The binder covers a patch of loops and adjoining helices on a PTS EIIB type-3 domain-containing protein. A loop rich in glycine and serine lies within this patch, along with both hydrophobic and charged side chains.

Target sequence: MNILLSCSGGMSSSIIAQGLVDAAKKRGQTITVDPTGTDSVADDLDNKNYDIVLLAPQSVYRKAAIEAEAKEHDKQFLMIPRTMYNPIQASALLDLIEQSLHK

Starting design, a helical minibinder of 89 residues: GLSDKEAAEEAEEIAEEEFPTIAEMKKHGYSEEDTIKYVLDYMFDAFAQLSEDLPKKSDKAIKKYLAKNPAYQKAEKRLIKKALKVLNQ

Backbone model:
Amino acid sequence: MNILLSCSGGMSSSIIAQGLVDAAKKRGQTITVDPTGTDSVADDLDNKNYDIVLLAPQSVYRKAAIEAEAKEHDKQFLMIPRTMYNPIQASALLDLIEQSLHK
Amino acid sequence: GLSDKEAAEEAEEIAEEEFPTIAEMKKHGYSEEDTIKYVLDYMFDAFAQLSEDLPKKSDKAIKKYLAKNPAYQKAEKRLIKKALKVLNQ
């Protein structure tokens, strides 16, 4: 499972990405989570295959643009709830991501 | 909407609600630097919801705006000091 984590602020996105990887590892899963700036999402989707695009809550002002970009590339989109955007909630966030992918 | 000074002060207060979370991050072995990054992102999220004047078109424009915003920078510095006090108790 390959995840694109888009964030405008950028300071904590690598912490969140590592939290997701660690939560998956505890479940016996290997995932990739690539943090990126919201300005780079279109290029990233053109250059690599992702299963889902996440948007950090502080980047909500870009939601319409990033969701449209994901849709144009036939990718799932998930707006991360504010309450889950911390590494302590990484397991809960991973559950939400898997639910979004499996419907 | 709020002035930038009002929005920054309110965002600082909202981010302080996350101090139990950063204390828990410390217990899980997260560095002081990482916990500070977390609480600053939380403050930014609150500020972005409150501010009328924040440019909302690109990440670059936002960074430029905040780099020249003394009310935000002052609130940010206060929040860092408060967070460090929590982490060192």

On the target, that loop runs from S8 to S12. The patch also includes I15, T38 and D39, the stretch from P57 to R62, R82, and Y85 to I88. All structures and outcomes here are computed predictions about the interface, not measurements.

## Variant 1

Engineered into the starting design, K to V at position 37, F to R at position 44 and D to N at position 59 loosen predicted binding. Originally, binder K37 rests against target M11, F44 grazes target S8 and Q58, and D59 hydrogen-bonds to target T38 and Y61. The variant cannot be placed reliably. Disturbing those hydrogen bonds may matter, but no substitution can be singled out.

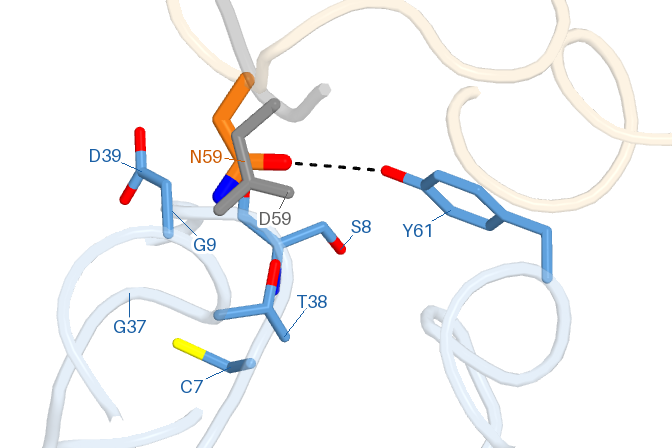
D to N at position 59, with the old side chain gray, the new one orange, and target residues including S8, T38, D39 and Y61 blue. Each close-up shows one of several predicted models, with close polar atoms joined by dashes; the text follows the consensus of the predictions, so the two can differ.

## Variant 2

The binder bearing E to Q at position 12, Y to W at position 42 and Q to E at position 49 is predicted to outperform the starting design. Binder Y42 touches only target R82, whereas W42 also reaches P57, Q58 and Y85. Positions 12 and 49 make no lasting contact, so the broader ring is the likeliest cause, though it is not tested alone. All three substitutions carry forward.

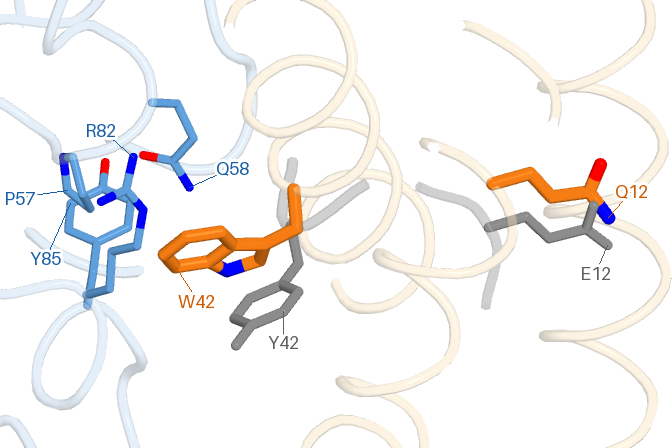
Y to W at position 42 and E to Q at position 12, with target P57, Q58, R82 and Y85.

## Variant 3

The binder is modified through D to N at position 41, F to I at position 44 and I to Q at position 62, and its predicted affinity falls. Beforehand, binder D41 hydrogen-bonds to the backbone and side chain of target S12, while F44 and I62 lie against target Y61. No dependable complex emerges. A neutral amide may hold the loop less well, and Y61 may lose hydrophobic cover.

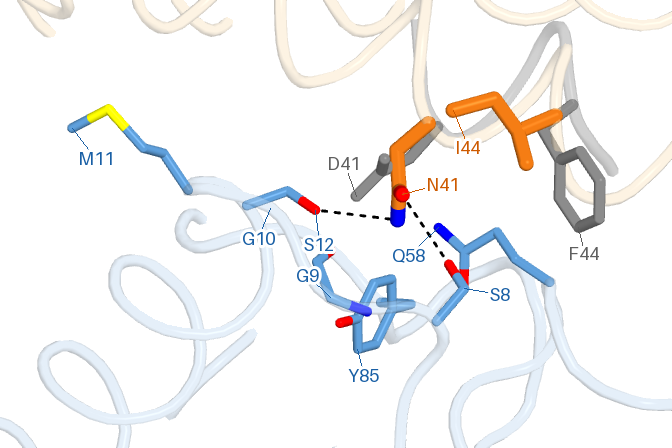
D to N at position 41 and F to I at position 44, with target S8 to S12, Q58 and Y85.

## Variant 4

Under T to V at position 21, D to N at position 34 and A to E at position 61, predicted affinity moves sharply upward. Position 21 still touches target N86, position 34 still touches target I15, and position 61 has no steady partner.

The contacts shift elsewhere. Binder D41 gains a hydrogen bond to the target G10 backbone, D45 gains one to target Y61, and Y38 meets target S12, while W42 and I62 leave target Y85 and Y61, respectively. The substitutions may jointly seat the second helix better, and all are kept.

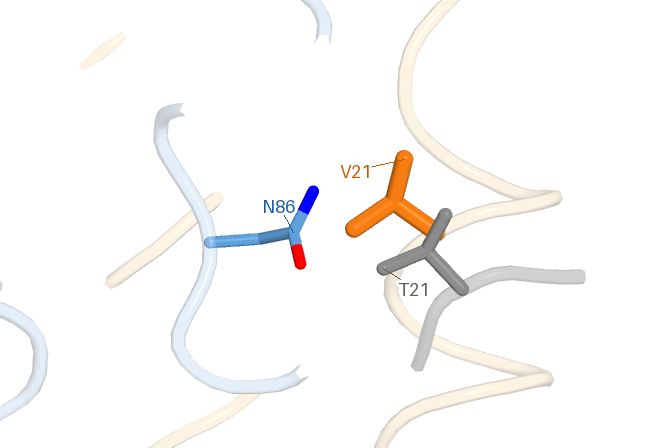
T to V at position 21, with target N86.

## Variant 5

With D to E at position 53, the binder's predicted grip is far looser than before. Binder D53 sits in a loop without steady target contact, and the variant has no reliable placement, so contacts do not explain the loss. The extra methylene group might alter the loop's shape.

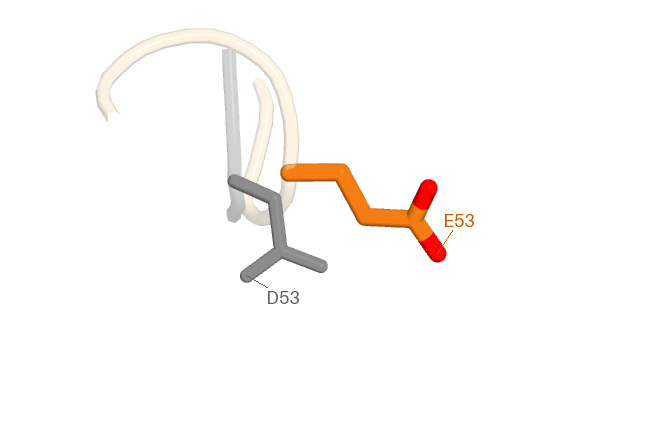
D to E at position 53, laid onto the earlier design's pose, with no target residue close enough to draw.

## Variant 6

Introduced into the best design so far, E to W at position 17, D to N at position 45 and A to G at position 48 greatly loosen predicted binding. Before the change, binder E17 forms a salt bridge with target R82, D45 hydrogen-bonds to target S59 and Y61, and A48 touches that same tyrosine. The new arrangement is uncertain. Losing two carboxylates could be costly, as could placing flexible glycine in a helix.

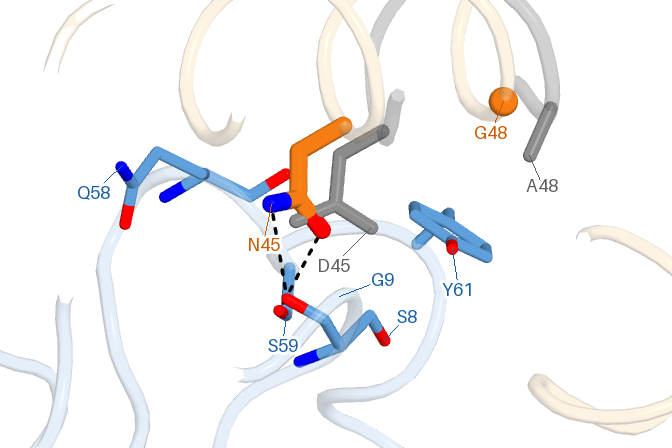
D to N at position 45 and A to G at position 48, with target Q58, S59 and Y61.

## Variant 7

The binder bearing E to A at position 24 is predicted to outperform the best design so far. Binder E24 lies against target I88, which A24 only brushes. Less contact can thus be better, perhaps because a charge no longer has to shed water beside a hydrophobic side chain. The alanine is kept.

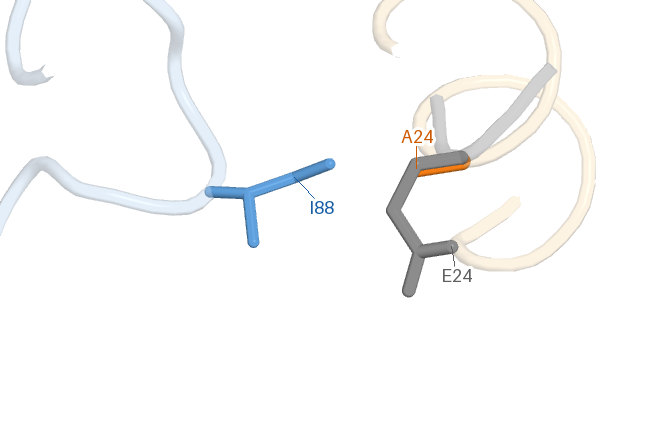
E to A at position 24, with target I88.

## Variant 8

The binder is modified through A to E at position 71, and its predicted affinity holds about steady. Neither side chain, on the binder's fourth helix, keeps contact with the target, which probably explains the tolerance. The substitution is not kept.

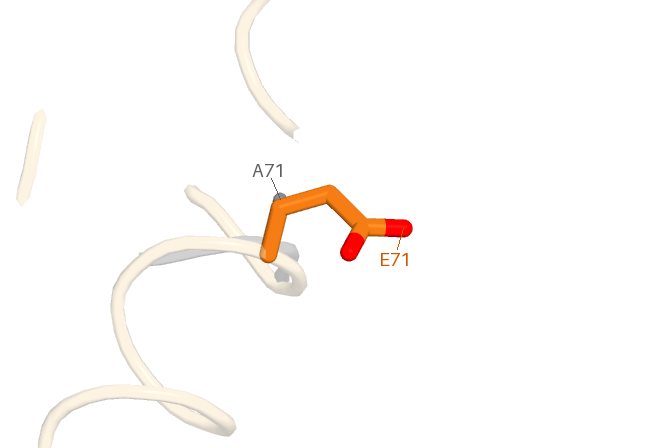
A to E at position 71, with no target residue close enough to draw.

## Variant 9

Under A to S at position 24, predicted affinity hardly moves. Serine, like alanine, only grazes target I88, suggesting that either small, uncharged side chain suits this spot. The binder retains A24.

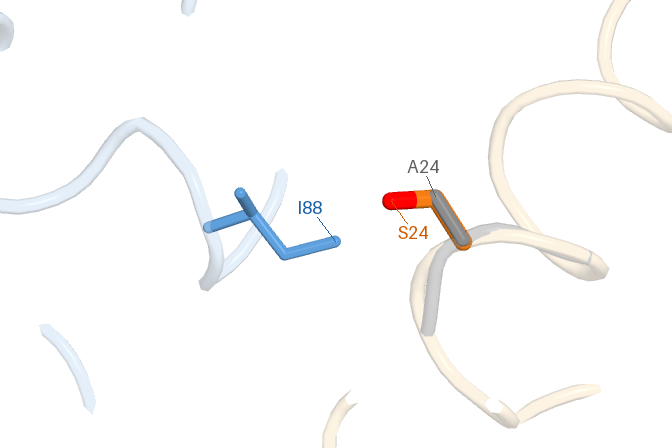
A to S at position 24, with target I88.

## Variant 10

With H to N at position 28, V to L at position 39 and D to E at position 53, the predicted grip is far looser than before. Position 28 still touches target I88, and the other two have no steady partners. However, binder Y38 loses contact with target Y85, and D59 loses a hydrogen bond to target S8. Binder E53 is the main suspect, given its effect alone.

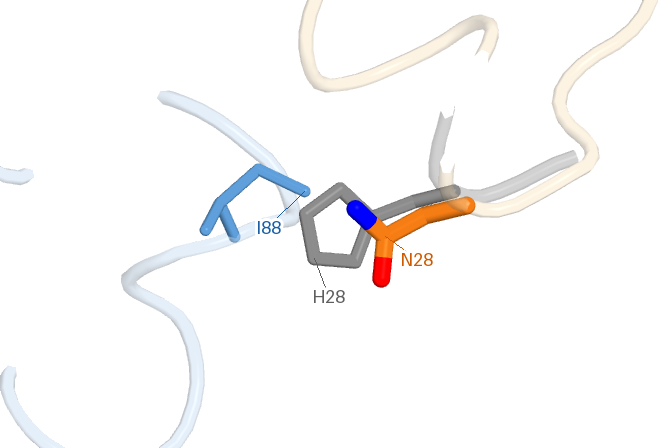
H to N at position 28, with target I88.

## Variant 11

Engineered into the best design so far, K to L at position 37, A to W at position 48 and E to M at position 49 greatly loosen predicted binding. Beforehand, binder K37 lies along target M11, and A48 and E49 both meet target Y61. The variant yields no trustworthy complex. Tryptophan may be too bulky for alanine's space, although the other substitutions could contribute.

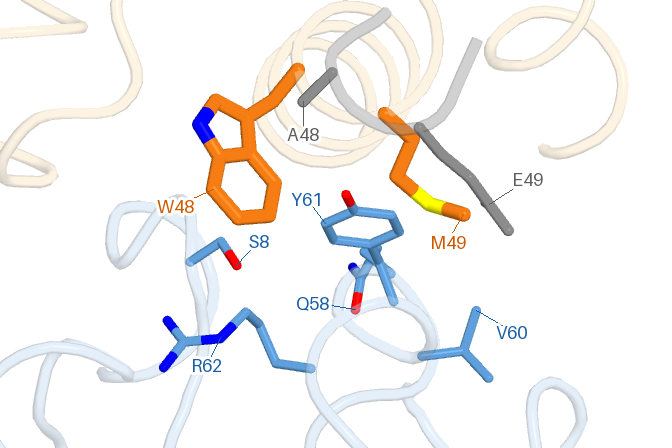
A to W at position 48 and E to M at position 49, with target Q58, V60, Y61 and R62.

## Variant 12

The binder bearing D to Q at position 45, S to Q at position 58 and D to I at position 59 is predicted to fall far short of the best design so far. Binder Q45 still touches target Q58 but lacks aspartate's hydrogen bonds to target S59 and Y61. Binder position 58 loses only faint contacts.

Binder D59 hydrogen-bonds to target S8, T38 and the D39 backbone, and forms a salt bridge with target R62. Isoleucine has no polar group to offer and merely touches S8. Dismantling these two polar networks probably accounts for the loss.

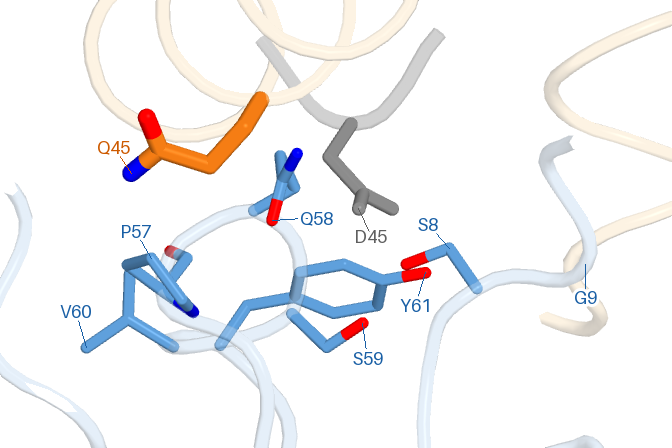
D to Q at position 45, with target Q58, S59 and Y61.

## Variant 13

The binder is modified through V to T at position 21, W to P at position 42 and D to E at position 53, and its predicted affinity falls steeply. Previously, binder V21 touches target N86, and W42 covers target P57, Q58 and R82. The new contacts cannot be assigned with confidence. Proline removes the aromatic surface and may kink the helix, but E53 alone could explain the result.

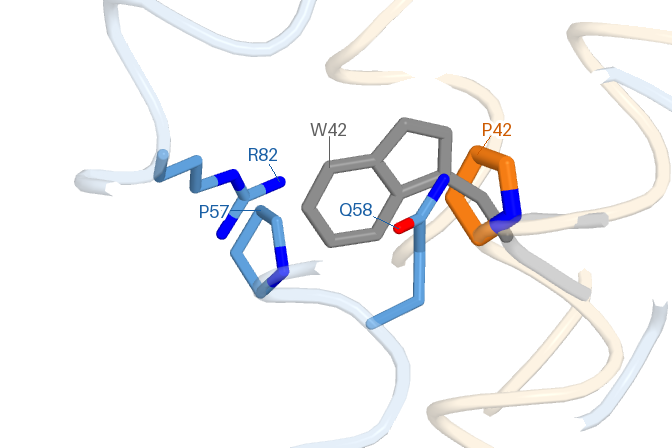
W to P at position 42, laid onto the earlier design's pose, with target P57, Q58 and R82.

## Variant 14

Under H to N at position 28, T to N at position 35 and M to Y at position 43, predicted affinity moves upward. Binder N28 keeps the contact with target I88, and positions 35 and 43 have no steady partners. Elsewhere, binder K63 gains a hydrogen bond to the target S8 backbone, suggesting an indirect benefit. All three carry forward, and N28 now looks an unlikely cause of the loss in variant 10.

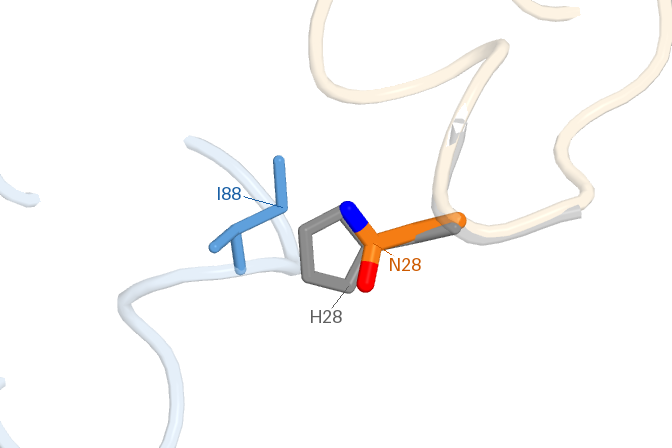
H to N at position 28, with target I88.

## Variant 15

With D to R at position 41, D to T at position 45 and D to Y at position 59, the predicted grip is far looser than before. In the best design so far, binder D41 hydrogen-bonds to the backbone of target G10, M11 and S12, while D45 and D59 hold the networks described above. The variant has no dependable placement. Backbone amides generally welcome a compact carboxylate, so long, positive arginine probably fits poorly, though all three losses may count.

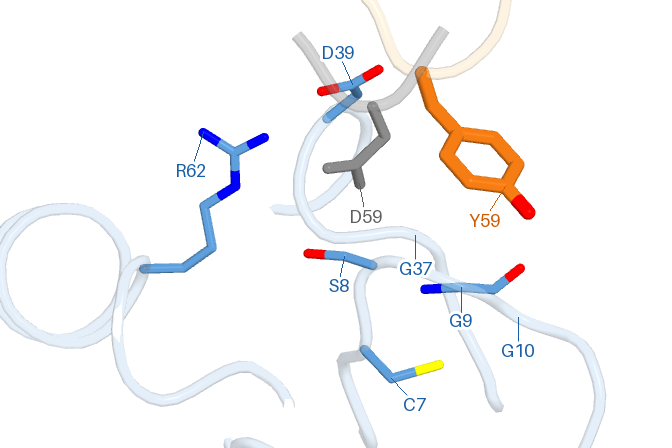
D to Y at position 59, laid onto the earlier design's pose, with target S8, G9, D39 and R62.

## Variant 16

Introduced into the best design so far, I to W at position 14, E to L at position 49 and K to T at position 63 greatly loosen predicted binding. Position 14 still skims target R82, and position 49 still meets target Y61. Binder K63, however, hydrogen-bonds to the backbone of target S8 and G9, whereas T63 makes no steady contact. Binder D59 also loses its hydrogen bond to S8. Threonine's shorter reach is a plausible cause, though it is not isolated.

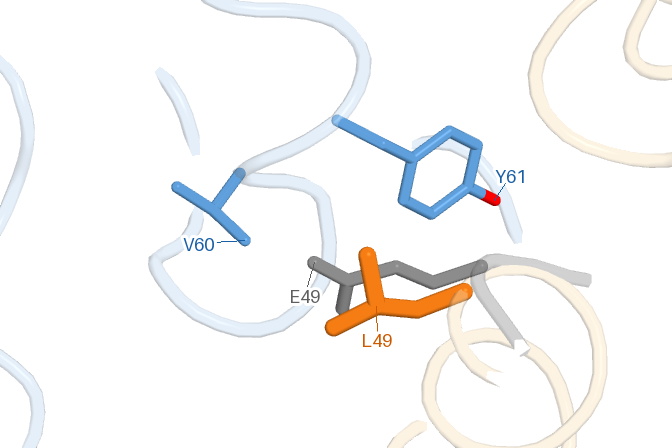
E to L at position 49, with target V60 and Y61.

## What this target wants

The best design overall is variant 14, which combines the substitutions of variants 2, 4, 7 and 14 and is predicted to bind far better than the start.

Final sequence: GLSDKEAAEEAQEIAEEEFPVIAAMKKNGYSEENNIKYVLDWYFDAFAELSEDLPKKSDKEIKKYLAKNPAYQKAEKRLIKKALKVLNQ

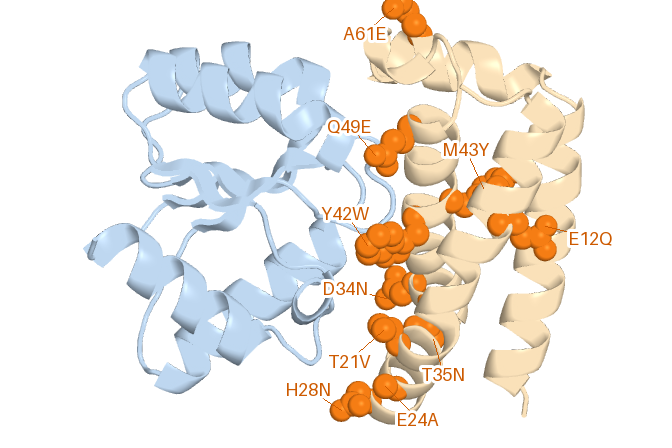
The final complex, with the target pale blue, the binder pale orange, and side chains that differ from the start as orange spheres.

The predictions favor three binder aspartates as polar anchors: D41 against the target's G10 to S12 backbone, D45 against target S59 and Y61, and D59 among target S8, T38 and R62. They also favor a long lysine at position 63 to reach the glycine-rich loop, a broad tryptophan at position 42, and glutamate at position 17 opposite target R82. These preferences are inferred from substitutions made in groups.

Around the anchors, the favored design sets V21 against target N86, N34 against target I15, and a small alanine at position 48 against target Y61. Single substitutions support a small, uncharged side chain at position 24, beside target I88. The predictions argue against replacing the anchoring aspartates, against proline at position 42 or glycine or tryptophan at position 48, and, most directly, against lengthening binder D53 to glutamate, even though that residue makes no steady contact with the target.